# Designing a minibinder against a Cryptosporangium GNAT protein

The target is a GNAT family protein from Cryptosporangium, and the sequence used here may represent one domain of it. The binding site combines loops near its N-terminus, which carry aromatic side chains, with one face of a helix, where alanines lie among charged residues.

Target sequence: MFAKPLGDGAELRPLEPWHSEELLANVDRGRESIGRWIRLADAVTDSASAHAFLRDYAEKAAADTGRIFGIWLHDELVGGVLFRIMDIPRGYAEAGCWLQPSATGRGLVTRATRAIIDWAITERGIHRVEWQVSTGNDASIAVAKRLGMQRDGVLREHYLFHGRRDDIEIWSVLAHEWR

Starting binder, 65 residues: MKSNREQMEEDYLKIIVLMPKDPEEFKKKADEFEKKFGKLKLSPSDQKYFEEVSAFQRSFIKENE

The two are predicted to dock like this:
């Protein structure tokens, strides 16, 4: 999947290893907020680690096991959406997102995630897309609801993160439910 | 009819699958990419993309020499 307009001066584009400085700047602008729920801020701490993170996703793209896309608002990287896992033979994918605080309230993550899920289901043969989220992450749960996902369950104390054990909600959408 | 940008994006994806599998073929295909698109008159945006891809592919080649 290549560049796609999201409207209102926003565009979804693949995020590549040469975007490492833009990724670092994006994470730095939202480090406390982004780092509250997910490991991205821990993984991306300088130019070298930002490059390594994006290079790992370039390798996933090459192996067809994952994808990462940037959300670009007026040519500034403000967040992203990704498939942490793509398992084409099983028809399975796990999606995720992040967004800097200044870009919230515009529906960007919902529109971007809808675009990548639509591509995964209609062009890649994915049957089930999962969205795994810490119970307290209300903004991310709201995205799952707006996408029409259903909560399949809660995994108790599933995610150890900075000494805290978070309950993880498993949200999903199936190909025959999508549209 | 595919644009130069679409062709570069497709060729890059075909080249990058070689990174873990066949470094010698990766180098050969990266050189072919630079010859194919380096002689074209590209728009400023496409020229930037070409240069970014080429630099990334060269940096990977150096890491594996």
């Amino acid at each position: 999947m290549f560049a796609k307009p999201l409207g209102d001066g926003a565009e979804l584009r693949p995020l590549e290893p040469w975007h490492s400085e833009e990724l670092l700047a994006n994470v730095d602008r939202g480090r406390e907020s982004i780092g509250r729920w997910i490991r991205l801020a821990d993984a991306v701490t300088d130019s070298a680690s930002a490059h390594a993170f994006l290079r790992d996703y370039a390798e996933k793209a090459a192996a067809d096991t994952g994808r990462i896309f940037g959300i670009w608002l007026h040519d500034e990287l403000v967040g992203g959406v990704l498939f942490r896992i793509m398992d084409i033979p099983r028809g399975y994918a796990e999606a995720g997102c992040w967004l800097q605080p200044s870009a919230t309230g515009r529906g960007l993550v919902t529109r971007a995630t809808r675009a990548i899920i639509d591509w995964a289901i209609t062009e890649r043969g994915i049957h089930r897309v999962e969205w795994q989220v810490s119970t307290g992450n209300d903004a991310s749960i709201a995205v799952a609801k707006r996408l029409g996902m259903q909560r399949d369950g809660v995994l108790r104390e599933h995610y150890l993160f900075h000494g805290r054990r978070d309950d993880i909600e498993i949200w999903s959408v199936l190909a025959h439910e999508w549209r | 009819m595919k644009s130069n940008r679409e062709q570069m994006e497709e060729d890059y994806l075909k080249i990058i699958v070689l990174m873990p599998k066949d470094p010698e073929e990766f180098k050969k295909k990266a050189d072919e990419f630079e010859k194919k698109f380096g002689k074209l008159k590209l728009s400023p945006s496409d020229q930037k993309y070409f240069e970014e891809v080429s630099a990334f592919q060269r940096s990977f080649i150096k890491e594996n020499e």

All structures and outcomes described here come from computation, and none has been measured.

In the starting model, binder helix 1 lies against target Phe2, Glu16 and Trp18 in the loops and Ala58 and Ala62 in the helix. Binder helix 3 covers target Pro17 and Trp18 and extends to Arg55. Each variant is made from the best design so far and compared with it.

## Contacts with the target's Trp18 loop and helix

Y12R, in binder helix 1, ranks worse than the starting design. Binder Tyr12 hydrogen-bonds to target Glu16 and rests against Trp18, whereas the arginine variant cannot be placed reliably on the target. Arginine could in principle pair with the glutamate, but it is probably a poor substitute for a rigid ring beside the tryptophan.

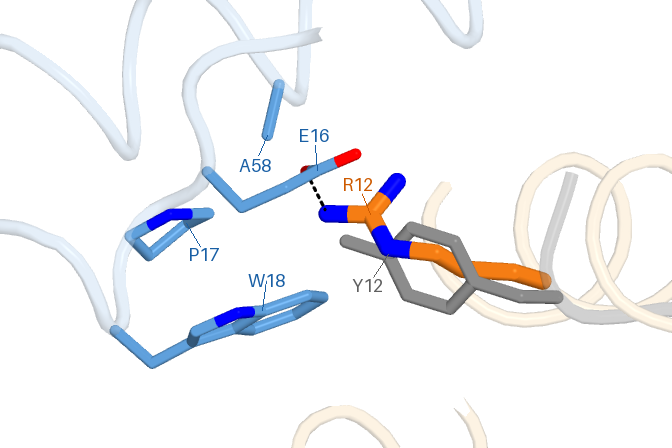
Y12R near target Glu16, Pro17, Trp18 and Ala58, with the old side chain in gray, the new one in orange and target residues in blue. Here and below, any dashes link polar atoms that lie close in one sampled model; the text follows the consensus of the predictions, so the two can differ.

V17I/E63W underperforms in silico. Binder Val17 in helix 1 touches target Ala62, and binder Glu63 in helix 3 forms a salt bridge with target Arg55. With both replaced, the binding mode becomes uncertain. Loss of the charge pair is a plausible cause, though the two substitutions cannot be separated here.

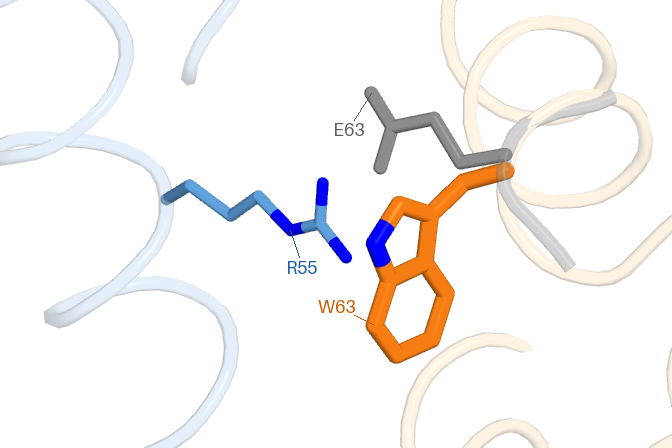
E63W beside target Arg55, with the variant laid onto the earlier design's pose.

With E52F in binder helix 3, the modelled interface deteriorates. The original glutamate lies against target Trp18 and hydrogen-bonds to it, while the variant has no dependable pose. Another aromatic ring might seem a natural partner for tryptophan, but it may be too bulky for this position.

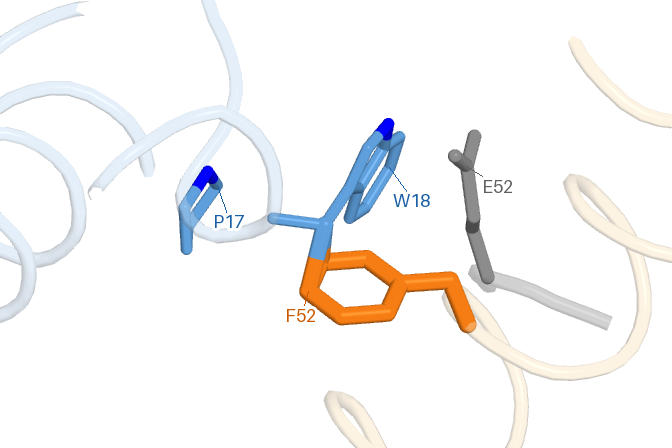
E52F beside target Pro17 and Trp18.

V17M ranks about level with the starting design and is not kept. The binder's valine contacts target Ala62, and the longer methionine reaches Asp64 instead. This looks like an even exchange of contacts at the edge of the site.

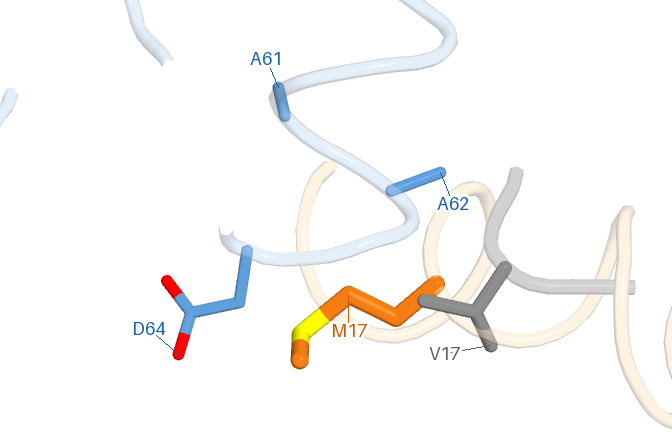
V17M with target Ala61, Ala62 and Asp64.

E63R is predicted to diminish binding. It replaces the binder's acidic partner for target Arg55 with another positive charge, and the model no longer settles on a clear complex. A lost salt bridge and added repulsion would both fit this result.

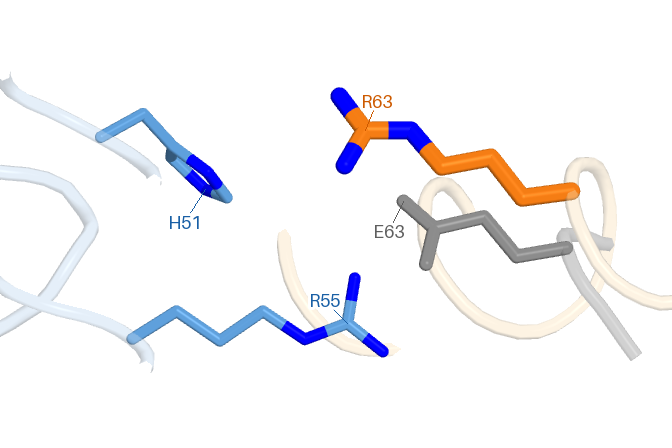
E63R near target His51 and Arg55.

V53I, in binder helix 3, is expected to hurt. Valine sits against target Trp18, and although isoleucine is only one carbon larger, the binder's placement becomes unreliable. The fit against the indole ring may leave little spare room.

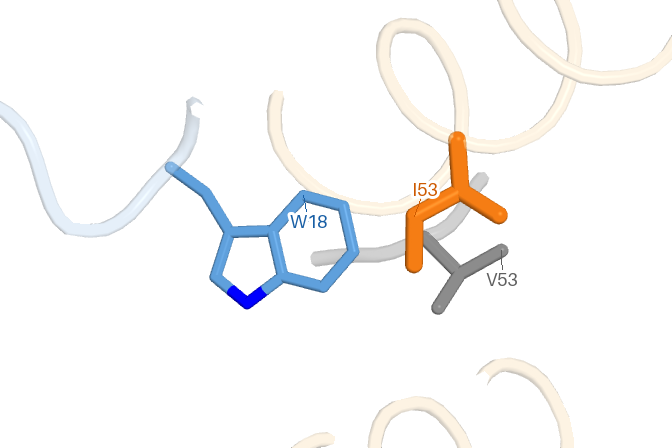
V53I next to target Trp18.

The pair E10L/V53M ranks worse. Binder Glu10 in helix 1 only grazes target Phe2, while binder Val53 directly contacts Trp18, and the variant yields no trustworthy arrangement. Crowding at position 53 would agree with the isoleucine result, but the leucine may contribute too.

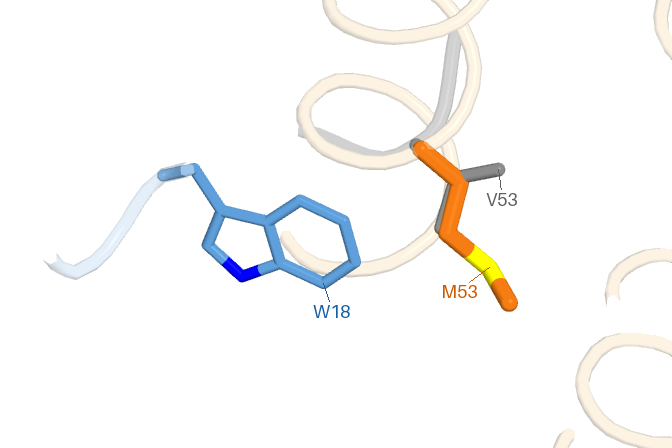
V53M next to target Trp18.

E52A leaves the ranking essentially unchanged and is not carried forward. Alanine still touches target Trp18 but cannot make the glutamate's hydrogen bond. That bond therefore appears dispensable, perhaps because it barely repays the cost of holding a flexible, charged side chain partly out of water.

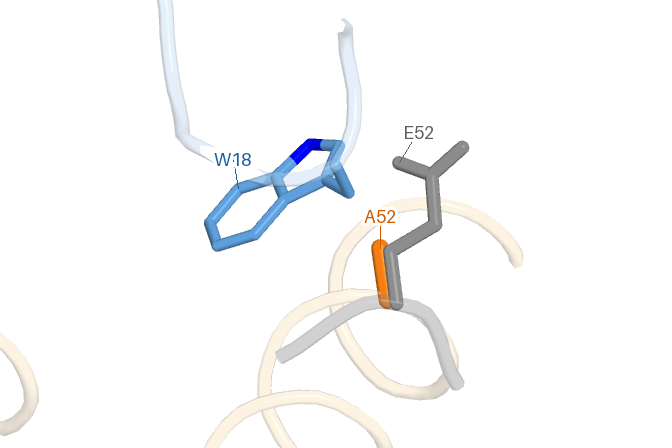
E52A beside target Trp18.

E52P/F56H, both in binder helix 3, underperforms in silico. Before the change, binder Glu52 meets target Trp18 and binder Phe56 covers Pro17 and Trp18. Afterwards the complex is poorly defined. Proline tends to disrupt a helix, and histidine offers a smaller, more polar ring, so either could be responsible. The starting sequence remains the best design so far.

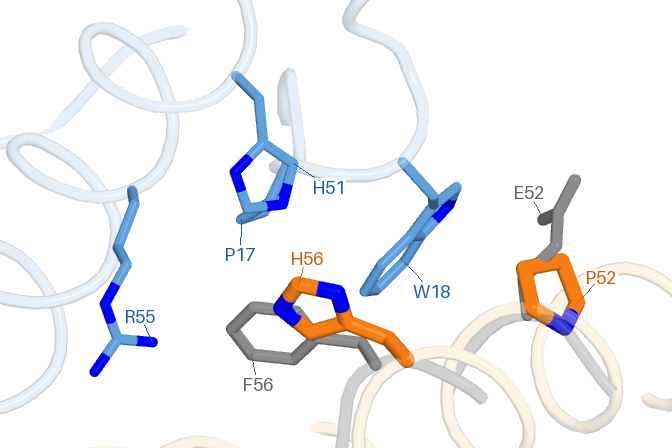
E52P/F56H with target Pro17, Trp18, His51 and Arg55.

## The start of binder helix 1 and the face of helix 3

With R5I, the modelled interface improves, and this variant becomes the best design so far. Binder Arg5, early in helix 1, has no consistent partner, whereas isoleucine packs against target Phe2. A branched hydrocarbon suits that nonpolar ring and probably helps secure this end of the helix. Elsewhere, binder Tyr49 also comes into contact with Phe2, and binder Glu9 gains a salt bridge to target Arg67.

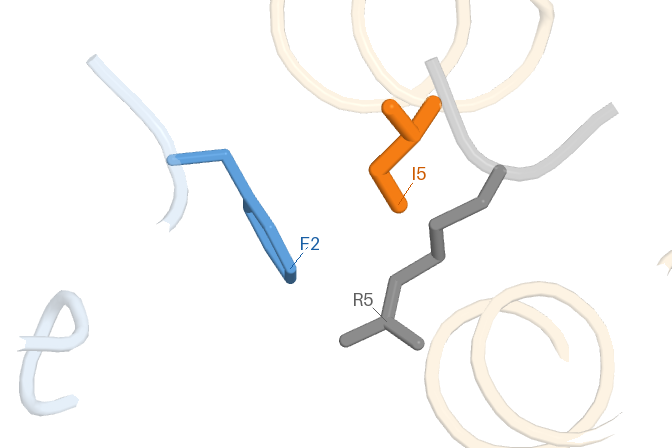
R5I beside target Phe2.

F56R/F60I ranks far worse than the R5I design. Binder Phe56 lies over target Pro17 and Trp18, and binder Phe60 lies along Arg55. Without these rings, no convincing pose emerges. Flat aromatic faces pair well with proline, tryptophan and arginine, and the new positive charge near Arg55 may add repulsion, although the share of each substitution is unknown.

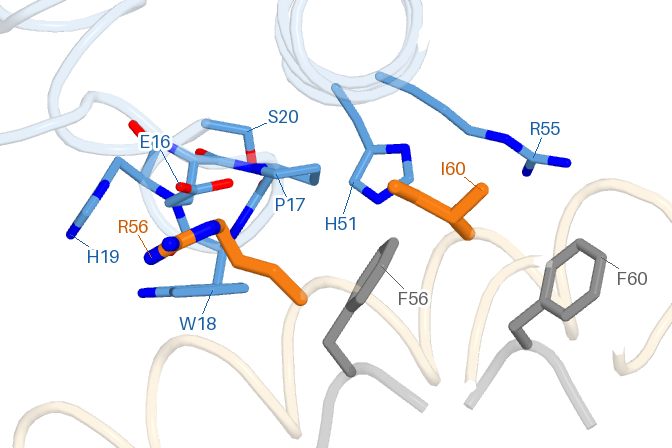
F56R/F60I laid onto the earlier design's pose, with target residues including Pro17, Trp18, His51 and Arg55.

E52G is predicted to boost binding and joins R5I in the best design so far. Glycine gives up the hydrogen bond to target Trp18 and hardly reaches the ring. The new contacts appear elsewhere: binder Phe56 adds target His51 and Arg55, and binder Met19 meets target Glu59. Glycine usually costs some helix stability, but removing the side chain may let the binder settle closer to the target helix. That reading fits the neutral result for alanine and the poorer one for phenylalanine.

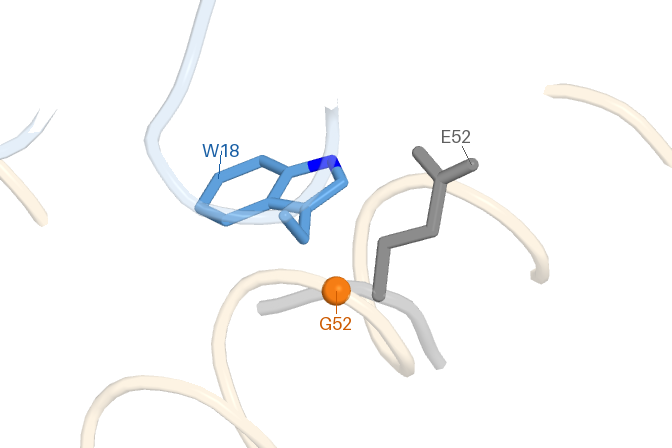
E52G beside target Trp18.

With G52E/E63W, the modelled interface deteriorates sharply. The variant puts glutamate back where glycine only brushes target Trp18 and removes the binder's salt bridge to target Arg55, leaving its position on the target unresolved. Undoing E52G presumably explains part of the drop, and the lost charge pair may add to it.

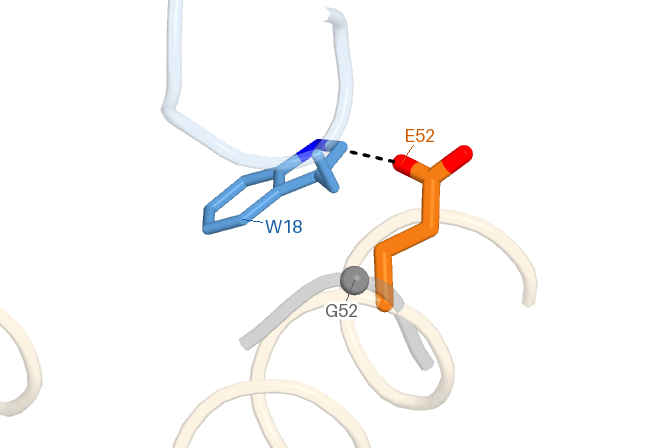
G52E beside target Trp18.

## Packing and charge across both binder helices

Y12F/F60Y underperforms by a wide margin in silico. Binder Phe12 keeps its contact with target Trp18 but loses both the hydrogen bond and the packing that tyrosine makes with Glu16. Binder Tyr60 rests on target Arg55, as phenylalanine does. The contacts point to the missing hydroxyl at position 12, although a cost from the added hydroxyl at position 60 cannot be excluded.

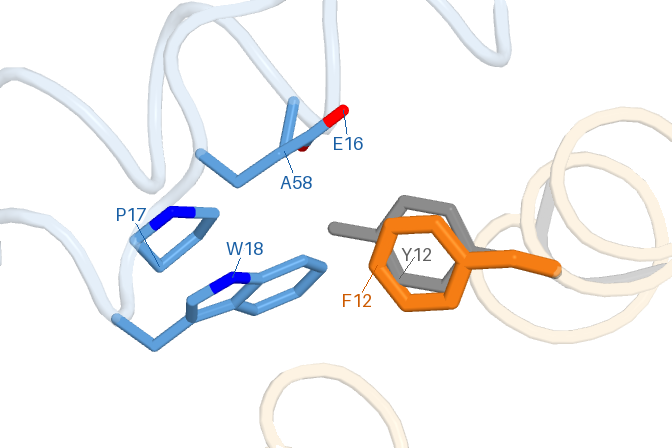
Y12F with target Glu16, Pro17, Trp18 and Ala58.

L13N/F56N is expected to hurt severely. In the best design so far, binder Leu13 touches target Ala61, and binder Phe56 nestles among Pro17, Trp18, His51 and Arg55. The variant has no reliable binding geometry. Asparagine is short, polar and costly to bury, so the pair probably strips useful nonpolar surface from both helices at once.

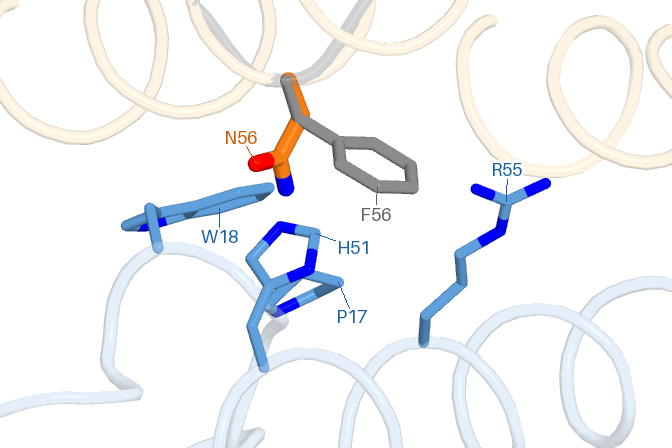
F56N laid onto the earlier design's pose, among target Pro17, Trp18, His51 and Arg55.

I5R/I16L ranks worse. Binder position 5 trades its packing against target Phe2 for a positive charge close to target Arg13. At binder position 16, isoleucine touches target Glu59 and Ala62, while leucine touches Ala58 and Ala62. Binder Leu13, Tyr49 and Phe60 also lose their respective contacts with target Ala61, Phe2 and Arg55. Reversing R5I is a likely contributor, and the effect of leucine alone remains unknown.

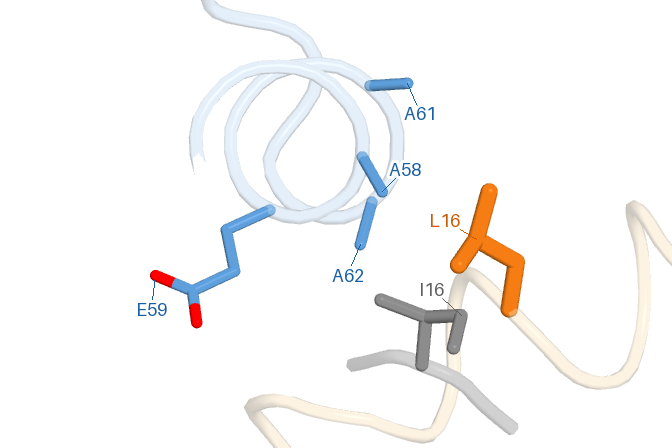
I16L with target Ala58, Glu59, Ala61 and Ala62.

E63Y is predicted to diminish binding greatly. The salt bridge from binder Glu63 to target Arg55 can no longer form, and the model cannot place the binder with any certainty. Tyrosine can stack against arginine, but here that does not appear to make up for a negative charge. The arginine and tryptophan variants at this position are consistent with that view.

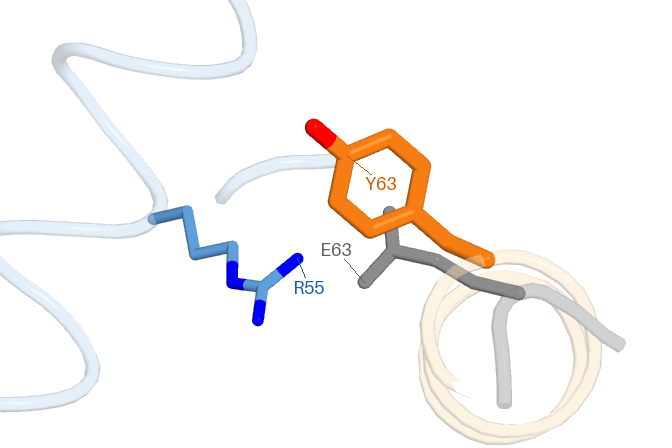
E63Y beside target Arg55, with the variant laid onto the earlier design's pose.

E9Q/P20K, both in binder helix 1, outperforms the R5I/E52G design in silico and is kept. Binder Gln9 still lies against target Phe2 but gives up the salt bridge to Arg67. Binder Pro20 has no lasting target contact, whereas Lys20 forms a salt bridge with target Glu59. The new charge pair may be better placed than the old one, and replacing proline may steady the helix, but neither substitution is tested alone.

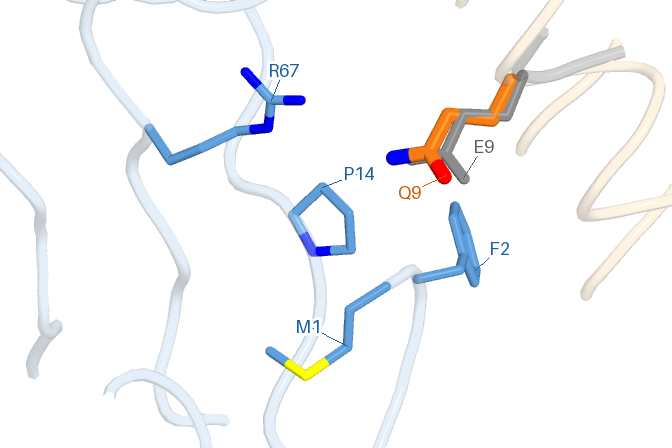
E9Q with target Met1, Phe2, Pro14 and Arg67.

## The whole interface

The best design overall carries R5I/E9Q/P20K/E52G. It ranks far better than the starting binder, and its interface is predicted with confidence.

Final binder sequence: MKSNIEQMQEDYLKIIVLMKKDPEEFKKKADEFEKKFGKLKLSPSDQKYFEGVSAFQRSFIKENE

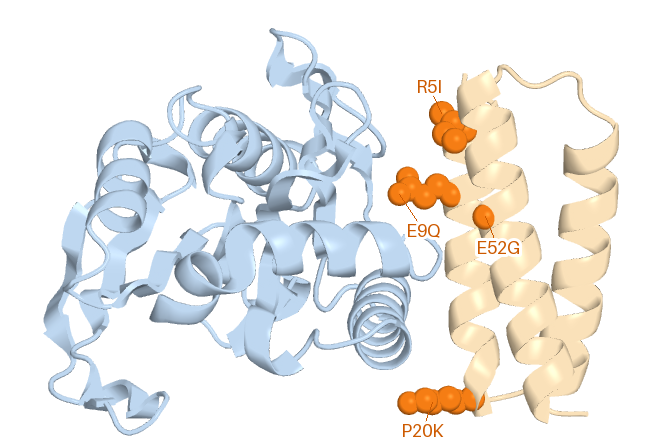
The final complex, with the target in pale blue, the binder in pale orange and side chains that differ from the start as orange spheres.

On binder helix 1, the predictions favor a hydrophobic residue such as Ile5 against target Phe2, which binder Gln9 and, from helix 3, Tyr49 also contact. They favor tyrosine at position 12, offering a ring to target Trp18 and a hydroxyl to Glu16. Binder Leu13, Ile16 and Val17 provide aliphatic cover around target Ala61 and Ala62, and binder Met19 lies against Arg55 and Glu59. Lysine at position 20, opposite target Glu59, is favored in combination with glutamine at position 9.

On binder helix 3, the predictions favor glycine at position 52 and a compact valine at 53, next to target Trp18. They favor keeping phenylalanine at 56, between the target's loop and helix, and at 60, along target Arg55, with glutamate at 63 to pair with that same arginine.

The predictions argue against extra bulk at binder positions 52 and 53, arginine at 5 or 12, and basic or aromatic replacements for Glu63. On the less direct evidence of paired substitutions, they also argue against proline at 52, polar residues at 56 and removal of the Tyr12 hydroxyl.